# Designing a minibinder for mouse Developmental pluripotency-associated protein 5A

A tryptophan stands out on one helix of mouse Developmental pluripotency-associated protein 5A, its broad ring set among methionines and arginines. This mix of greasy and positively charged side chains is the target for a 77-residue, three-helix minibinder.

Target sequence: MMVTLVTRKDIPPWVKVPEDLKDPEVFQVQSLVLKYLFGPQGSRMSHIEQVSQAMFELKNLESPEELIEVFIYGSQNNKIRAKWMLQSMAERYHLRQQKGVLKLEESMKTLELGQCIE

Starting binder: NFFSSPEGIRRAQRLQRQMDDYERRLAASSSPAERARLRRLIRETNRAYGRLVRRFFRDFDREEYGEEGAALLDALQ

Modelled complex:
């Protein structure tokens, strides 16, 4: 069962023609990653829309992974670039999480081996 | 905060317009040398746009985790 998207109050001024509202780019992301991309409670979404000259709408897929579909509207070039930007930042987030785990593990090994130098 | 500044937003939009112009010229060109030059320009402009995007996200990290936290997260990349 699909969750209804949060409805926008207005369409941004850079979405100028009816064609910009057709054939959106779509990608899926976990809700935690979405918080990184758009900030807590979506607080950065309008700035990212302004930077990318795109419009975003979100659809909760109600999956066990808490996946969100991100719909991206705008001119063909703008929506492709906005999708690339968001996917690139999501990839950086995942890599950062992976590296953080590895660094924590290395730190724990160092602590176990060389503990107590003050 | 560069993320929220009119300057940051204008830079991003300028890079987008620049890429659009190069892509339009590439589509209209039949010269192999010109096409190769335009493809290089598109790649370079896209890299500049990517750097600007990463700066925006570093500003997000600073708001969320403070200056030291953001520096730590940046070092993980």

At the start, binder helix 1 runs past the target's Val51 and Arg81, helix 2 covers its Met85 and Met89, next to Trp84, and helix 3 reaches its Arg96. All structures and mutation effects here are computed, not measured. Each design is built from and compared with the best so far, called the current lead.

## Design 1: Q16L/F60I/E64Y

What happens with a leucine in helix 1 and an isoleucine and a tyrosine in helix 2?

Prediction: The design ranks far better than the start and becomes the current lead. Leu16 gives up a hydrogen bond to the target's Ser52 backbone but packs against its Ser52, Gln53 and Arg81. Ile60 exchanges target Ile48 for Tyr36 and Met89. Where Glu64 made little contact, Tyr64 meets target Lys35, Tyr36 and Tyr93. Broader nonpolar packing may explain the gain, though no single mutation can be credited.

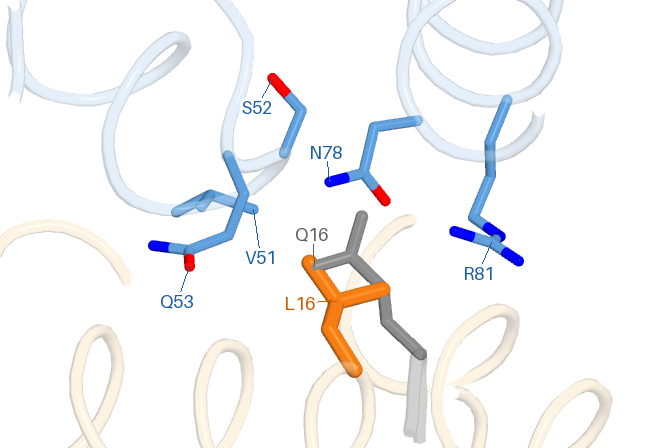
Q16L near target Ser52, Gln53 and Arg81, with the old side chain gray, the new one orange and target residues blue. Only one of the repeated predictions is pictured each time, with dashes for its possible hydrogen bonds; only those that persist from model to model count as bonds in the text.

## Design 2: Q13N/L16S/E23S

How does helix 1 respond to three shorter, polar side chains?

Prediction: The ranking is about the same, and the current lead stays. Asn13 loses a hydrogen bond to the target's Gln50 backbone, Ser16 sheds most of leucine's packing, and Ser23 lets go of target Asn77. The binder shifts, however, and its Asp20 picks up the bond to Asn77, which may compensate.

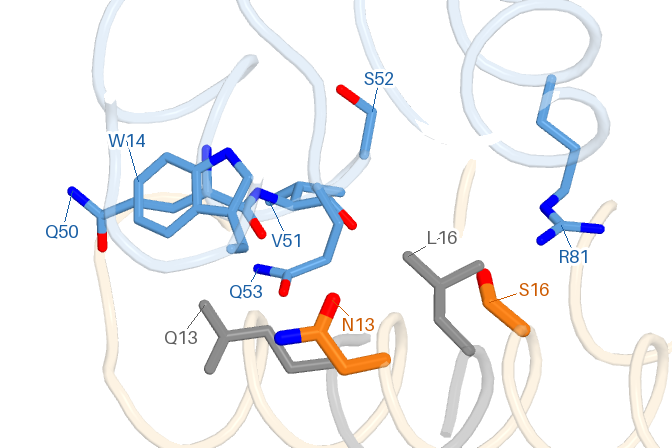
L16S and Q13N beside target Gln50, Ser52, Gln53 and Arg81.

## Design 3: Q13R/N46M/F56I/F57A

What if helix 2 trades away two phenylalanines and gains a methionine, while helix 1 gains an arginine?

Prediction: The calculation favors this set, making it the current lead. Met46 reaches target Trp84, which Asn46 did not. Ile56 moves from the target's Arg44 and Ile48 to its Val51, and little Ala57 retains target Met89 and Arg92. Arg13 still rests on target Gln53 but loses glutamine's hydrogen bond. Removing the rings may let helix 2 settle more comfortably.

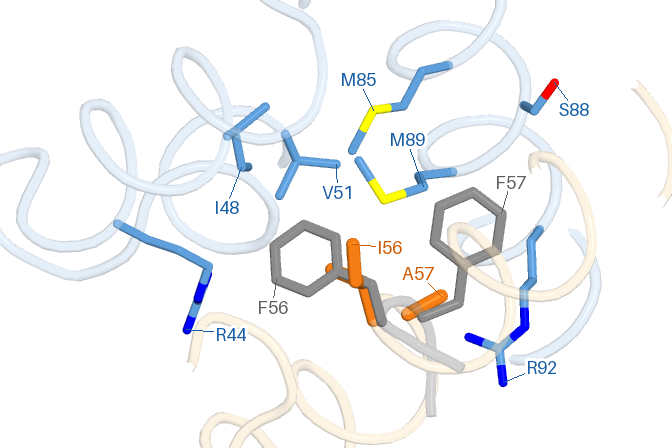
F57A and F56I among target Ile48, Val51, Met85, Met89 and Arg92.

## Design 4: M19S/V53H/E68T

What comes of one polar substitution in each helix?

Prediction: The mutations are predicted to weaken binding and are dropped. Ser19 replaces methionine's packing on target Arg81 with a hydrogen bond, His53 adds one to the target's Met85 backbone, and position 68 remains out of contact. Meanwhile, binder Met46 leaves target Trp84, and binder Tyr49 loses its bond to the target's Val51 backbone. The new polar contacts apparently do not repay these losses.

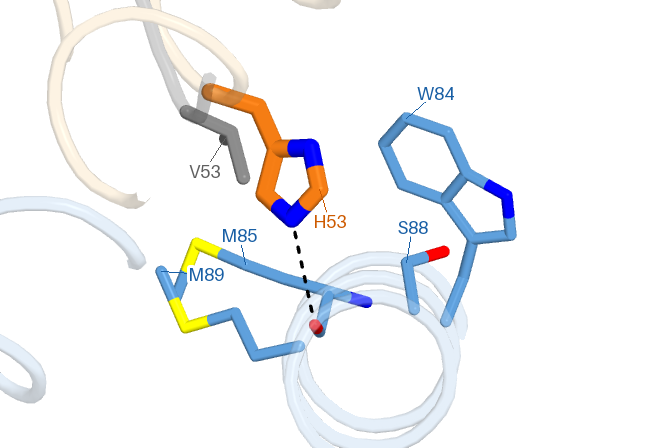
V53H beside target Trp84, Met85 and Met89.

## Design 5: M46Y/R58W/L73Q

How do two aromatics in helix 2 and a glutamine in helix 3 fare?

Prediction: This design ranks worse than the current lead. Tyr46 only grazes target Trp84, where methionine packed, and binder Val53 also loses that ring. Trp58, like the arginine before it, hardly reaches the target. Gln73 gains a backbone hydrogen bond with target Arg96, but uncovering the tryptophan may matter more.

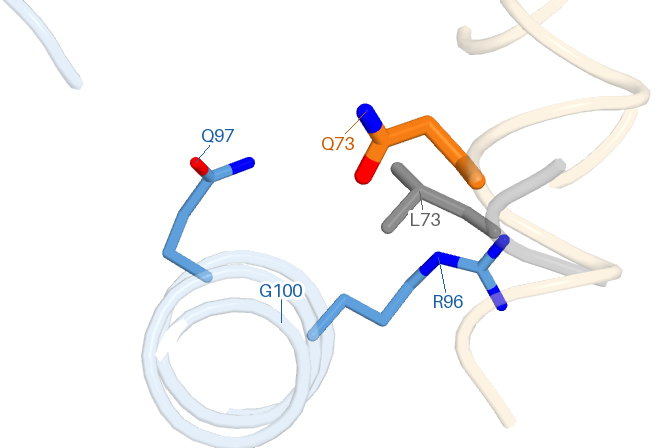
L73Q near target Arg96, Gln97 and Gly100.

## Design 6: R13N/E23S/I60Y

What follows from shortening two helix 1 residues and putting tyrosine at position 60?

Prediction: Predicted affinity decreases sharply. Ser23 forfeits glutamate's hydrogen bond to target Asn77 and its salt bridge to Arg81, while Asn13 gains a hydrogen bond to target Gln53. Tyr60 extends isoleucine's contacts to target His47, Ile48 and Met89, but binder Val53 loses Met89. Since Design 2 tolerated Asn13 and Ser23 in another setting, crowding by the ring is a plausible, unproven cause.

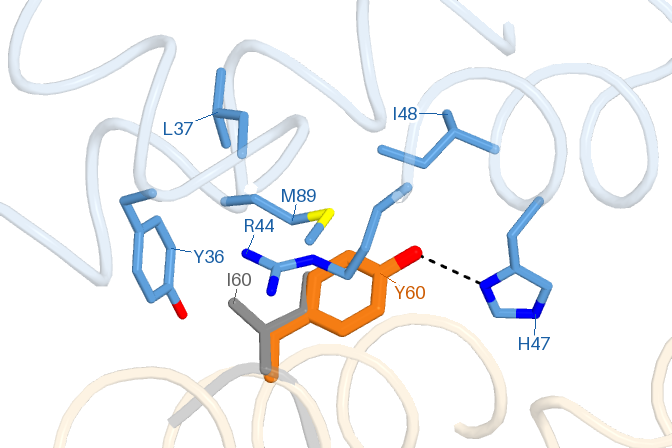
I60Y among target Tyr36, Arg44, His47, Ile48 and Met89.

## Design 7: I56Y/E68N/Q77Y

What do tyrosines in helix 2 and at the C-terminus do alongside an asparagine in helix 3?

Prediction: The combination is strongly disfavored by the calculation. Tyr56 keeps target Val51 and bonds to the backbone of its Ile48. Tyr77 leaves target Arg96 for Lys99, Met108 and Glu112, and Asn68 makes no lasting contact. Binder Met46 and Val53 lose target Trp84 and Met89 respectively, suggesting that the rings fit at the expense of central packing.

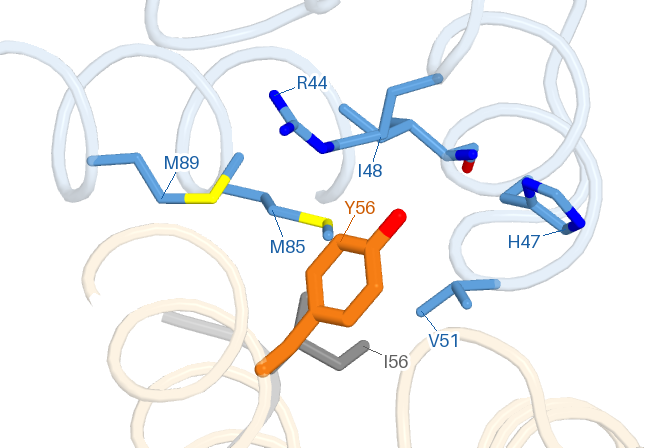
I56Y beside target Ile48, Val51 and Met85.

## Design 8: F3M/G8I/E23T/P32R

What if threonine replaces Glu23, along with two mutations near the N-terminus and one early in helix 2?

Prediction: Predicted binding is essentially unchanged, so the current lead remains. Thr23 loses the salt bridge to target Arg81 and only brushes Asn77. Ile8 comes lightly against target His47 and Val51, while positions 3 and 32 have no steady partner before or after.

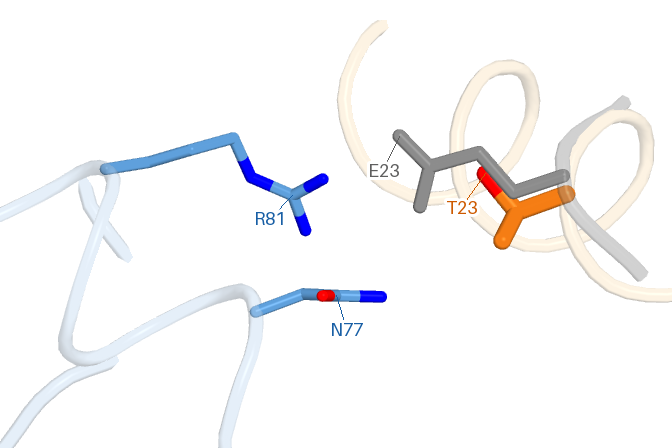
E23T near target Asn77 and Arg81.

## Design 9: F3M/G8I/P32R

How do the same mutations behave with Glu23 left in place?

Prediction: They are predicted to improve binding slightly, and this becomes the current lead. The contacts do little to explain why, since only Ile8 approaches the target, and lightly. The comparison with Design 8 does isolate position 23: glutamate has a small edge over threonine, probably because it reaches target Asn77 and Arg81.

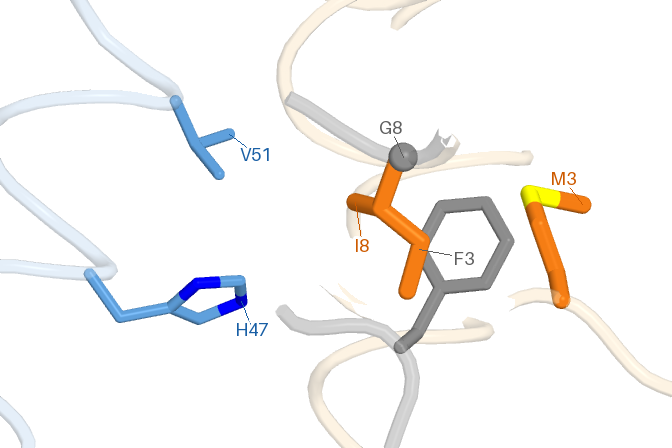
G8I and F3M with target His47 and Val51.

## Design 10: S5L/I9L/A70D/Q77Y

What is the effect of two leucines in helix 1, an aspartate in helix 3 and a terminal tyrosine?

Prediction: The design ranks far worse. Leu5 packs against target His47, Leu9 slides from His47 toward target Val51, and Asp70 forms a salt bridge with target Arg96. Yet binder positions 73 and 77 both lose their packing on Arg96, and binder Tyr49 and Ala57 come off target Trp84 and Met89. Gains at the edges seem to cost contacts in the middle.

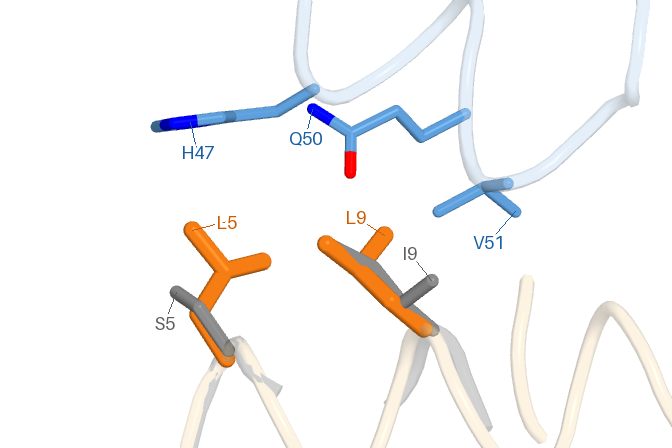
I9L and S5L beside target His47, Gln50 and Val51.

## Design 11: R13N/L16S/Y49W/V53Y

What if side chains shrink on helix 1 and grow on helix 2?

Prediction: Together they are predicted to impair binding greatly. Asn13 and Ser16 give up the packing around target Ser52 and Gln53. Trp49 and Tyr53 both keep target Trp84, but the first loses the bond to its Val51 backbone and the second loses Met89. The binder shifts, perhaps pushed by the larger rings just as helix 1 loses its hold.

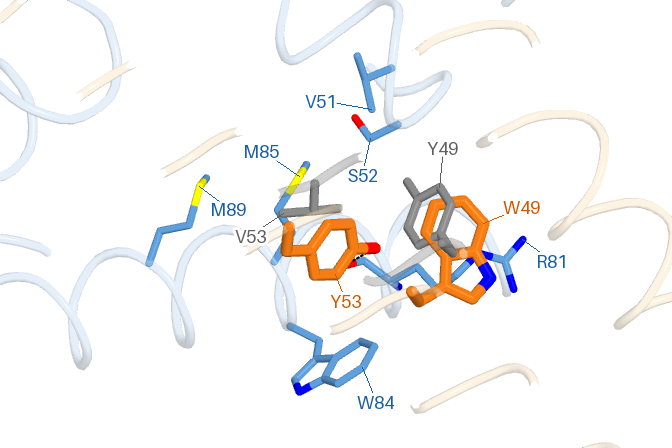
V53Y and Y49W among target Val51, Arg81, Trp84 and Met85.

## Design 12: A12S/M19D/E23T

What happens when a negative charge moves one turn along helix 1 and Ala12 becomes serine?

Prediction: Computed affinity holds about level, leaving the current lead in place. Ser12 sits against target Val51 as alanine did. Asp19, replacing a methionine that packed on target Arg81, takes over Glu23's bonds to Asn77 and Arg81. This patch appears to accept a carboxylate from either position.

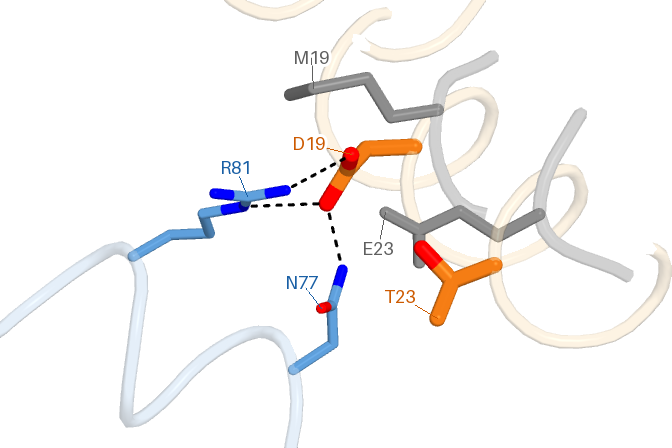
M19D and E23T beside target Asn77 and Arg81.

## Design 13: I8A/I9Q/R13Q/D74A

How do two alanines and two glutamines, spread over helices 1 and 3, compare?

Prediction: The calculation disfavors them. Ala8 and Gln9 lose touch with target His47, while Gln13 keeps arginine's contact with target Gln53. Ala74 cannot make aspartate's salt bridge to target Arg96, and binder Leu73 slips off that residue too. Lost packing, lost charge pairing or both could be responsible.

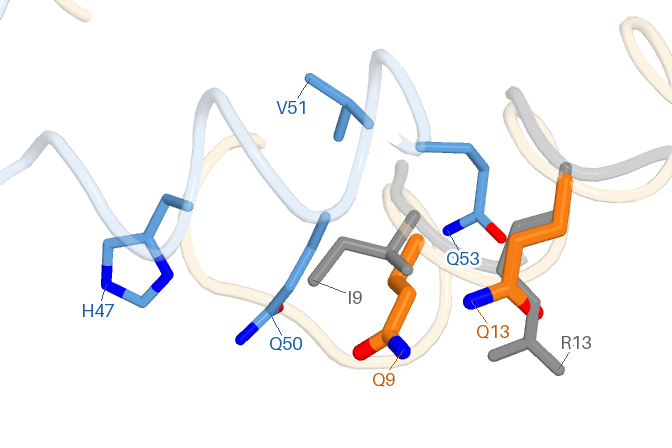
I9Q and R13Q near target His47, Gln50 and Gln53.

## Design 14: E23Y/E63K/A70D

What does changing a charge on every helix do?

Prediction: Predicted affinity falls steeply. No reliable binding arrangement emerges, so the new contacts cannot be read. In the current lead, Glu23 and Glu63 pair with target Arg81 and Arg44, and removing one charge while reversing the other plausibly spoils that match.

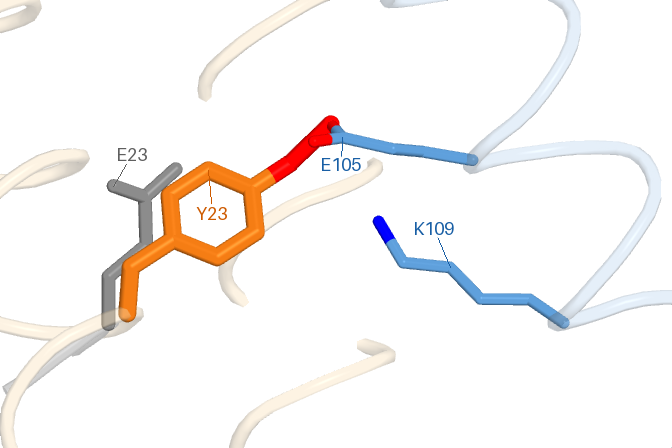
E23Y with target Glu105 and Lys109, the previous binder superimposed on the new pose.

## Design 15: R17D/I56W/D61E/Y65F

How do three helix 2 substitutions combine with a charge reversal in helix 1?

Prediction: They are predicted to weaken binding substantially. Trp56 leaves target Met85 for His47 and Ile48. Glu61 keeps the salt bridge to target Arg92 but loses aspartate's bonds to Tyr36 and Arg96. Phe65 gains packing but lacks the hydroxyl that bonded to target Gln97. Although position 17 has no steady contact, nearby Asp20 and Glu23 lose their salt bridges to target Arg81. The polar network seems to suffer on both helices.

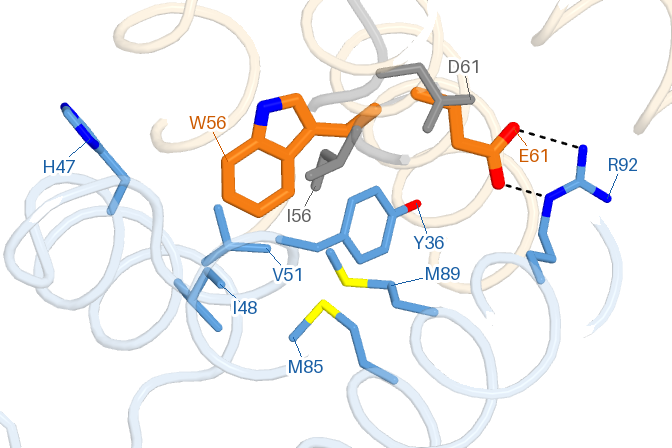
I56W and D61E among target Tyr36, His47, Ile48, Val51 and Arg92.

## Design 16: L16Q/I56F/A57Y/I60V

What if Gln16 and Phe56 return, joined by tyrosine and valine in helix 2?

Prediction: This design ranks far worse, and its placement on the target is too uncertain to interpret. All four replaced residues pack against the target in the current lead. Renewed bulk at positions 56 and 57 is one possible cause.

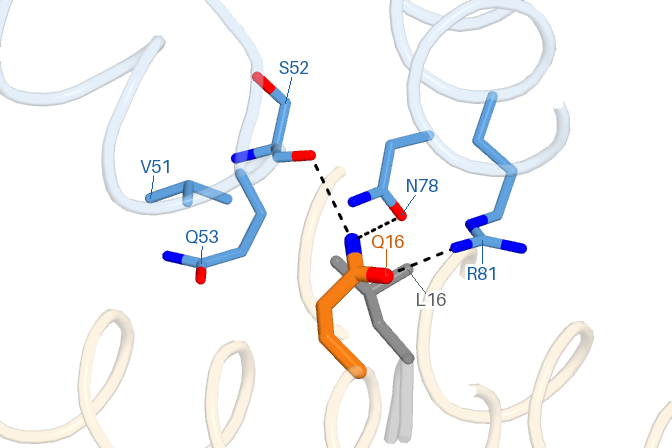
L16Q with target Ser52, Gln53 and Arg81.

## The final design: F3M/G8I/Q13R/Q16L/P32R/N46M/F56I/F57A/F60I/E64Y

Design 9 is the overall best, carrying its own mutations plus those of Designs 1 and 3. It ranks far better than the start, and its interface is predicted with confidence.

Final binder: NFMSSPEIIRRARRLLRQMDDYERRLAASSSRAERARLRRLIRETMRAYGRLVRRIARDIDREYYGEEGAALLDALQ

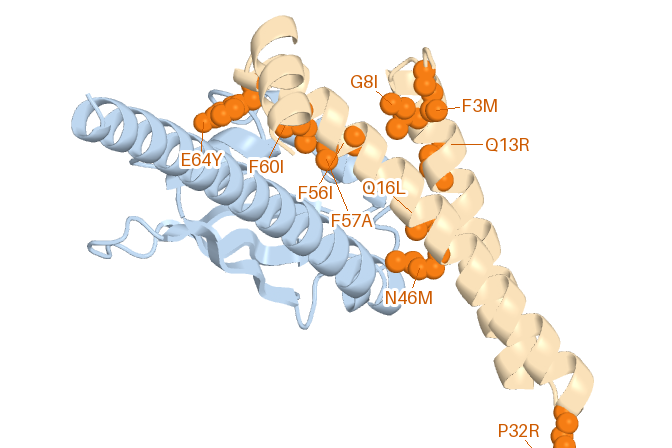
The final complex, with the target pale blue, the binder pale orange and side chains that differ from the start as orange spheres.

## What this target wants

The predictions favor a closely fitting, mostly nonpolar face on helix 2. Binder Met46, Tyr49 and Val53 cover target Trp84, while compact Ile56, Ala57 and Ile60 lie against its Val51, Met85, Met89 and Tyr36. On helix 1, Ile9, Ala12 and Leu16 add nonpolar packing along the target's stretch from His47 to Gln53.

Around this core, the favored designs meet the target's arginines with acids: Asp20 and Glu23 for Arg81, Glu63 for Arg44, Asp61 for Arg92 and Arg96, and Asp74 for Arg96. An aspartate at binder position 19 appears able to stand in for Glu23.

The calculations argue against stripping away these charges or adding rings at binder positions 53, 56, 57 and 60. Every design that introduces a ring there ranks worse, though always alongside other mutations. New hydrogen bonds and edge contacts look like a poor trade when they cost packing on the target's Trp84.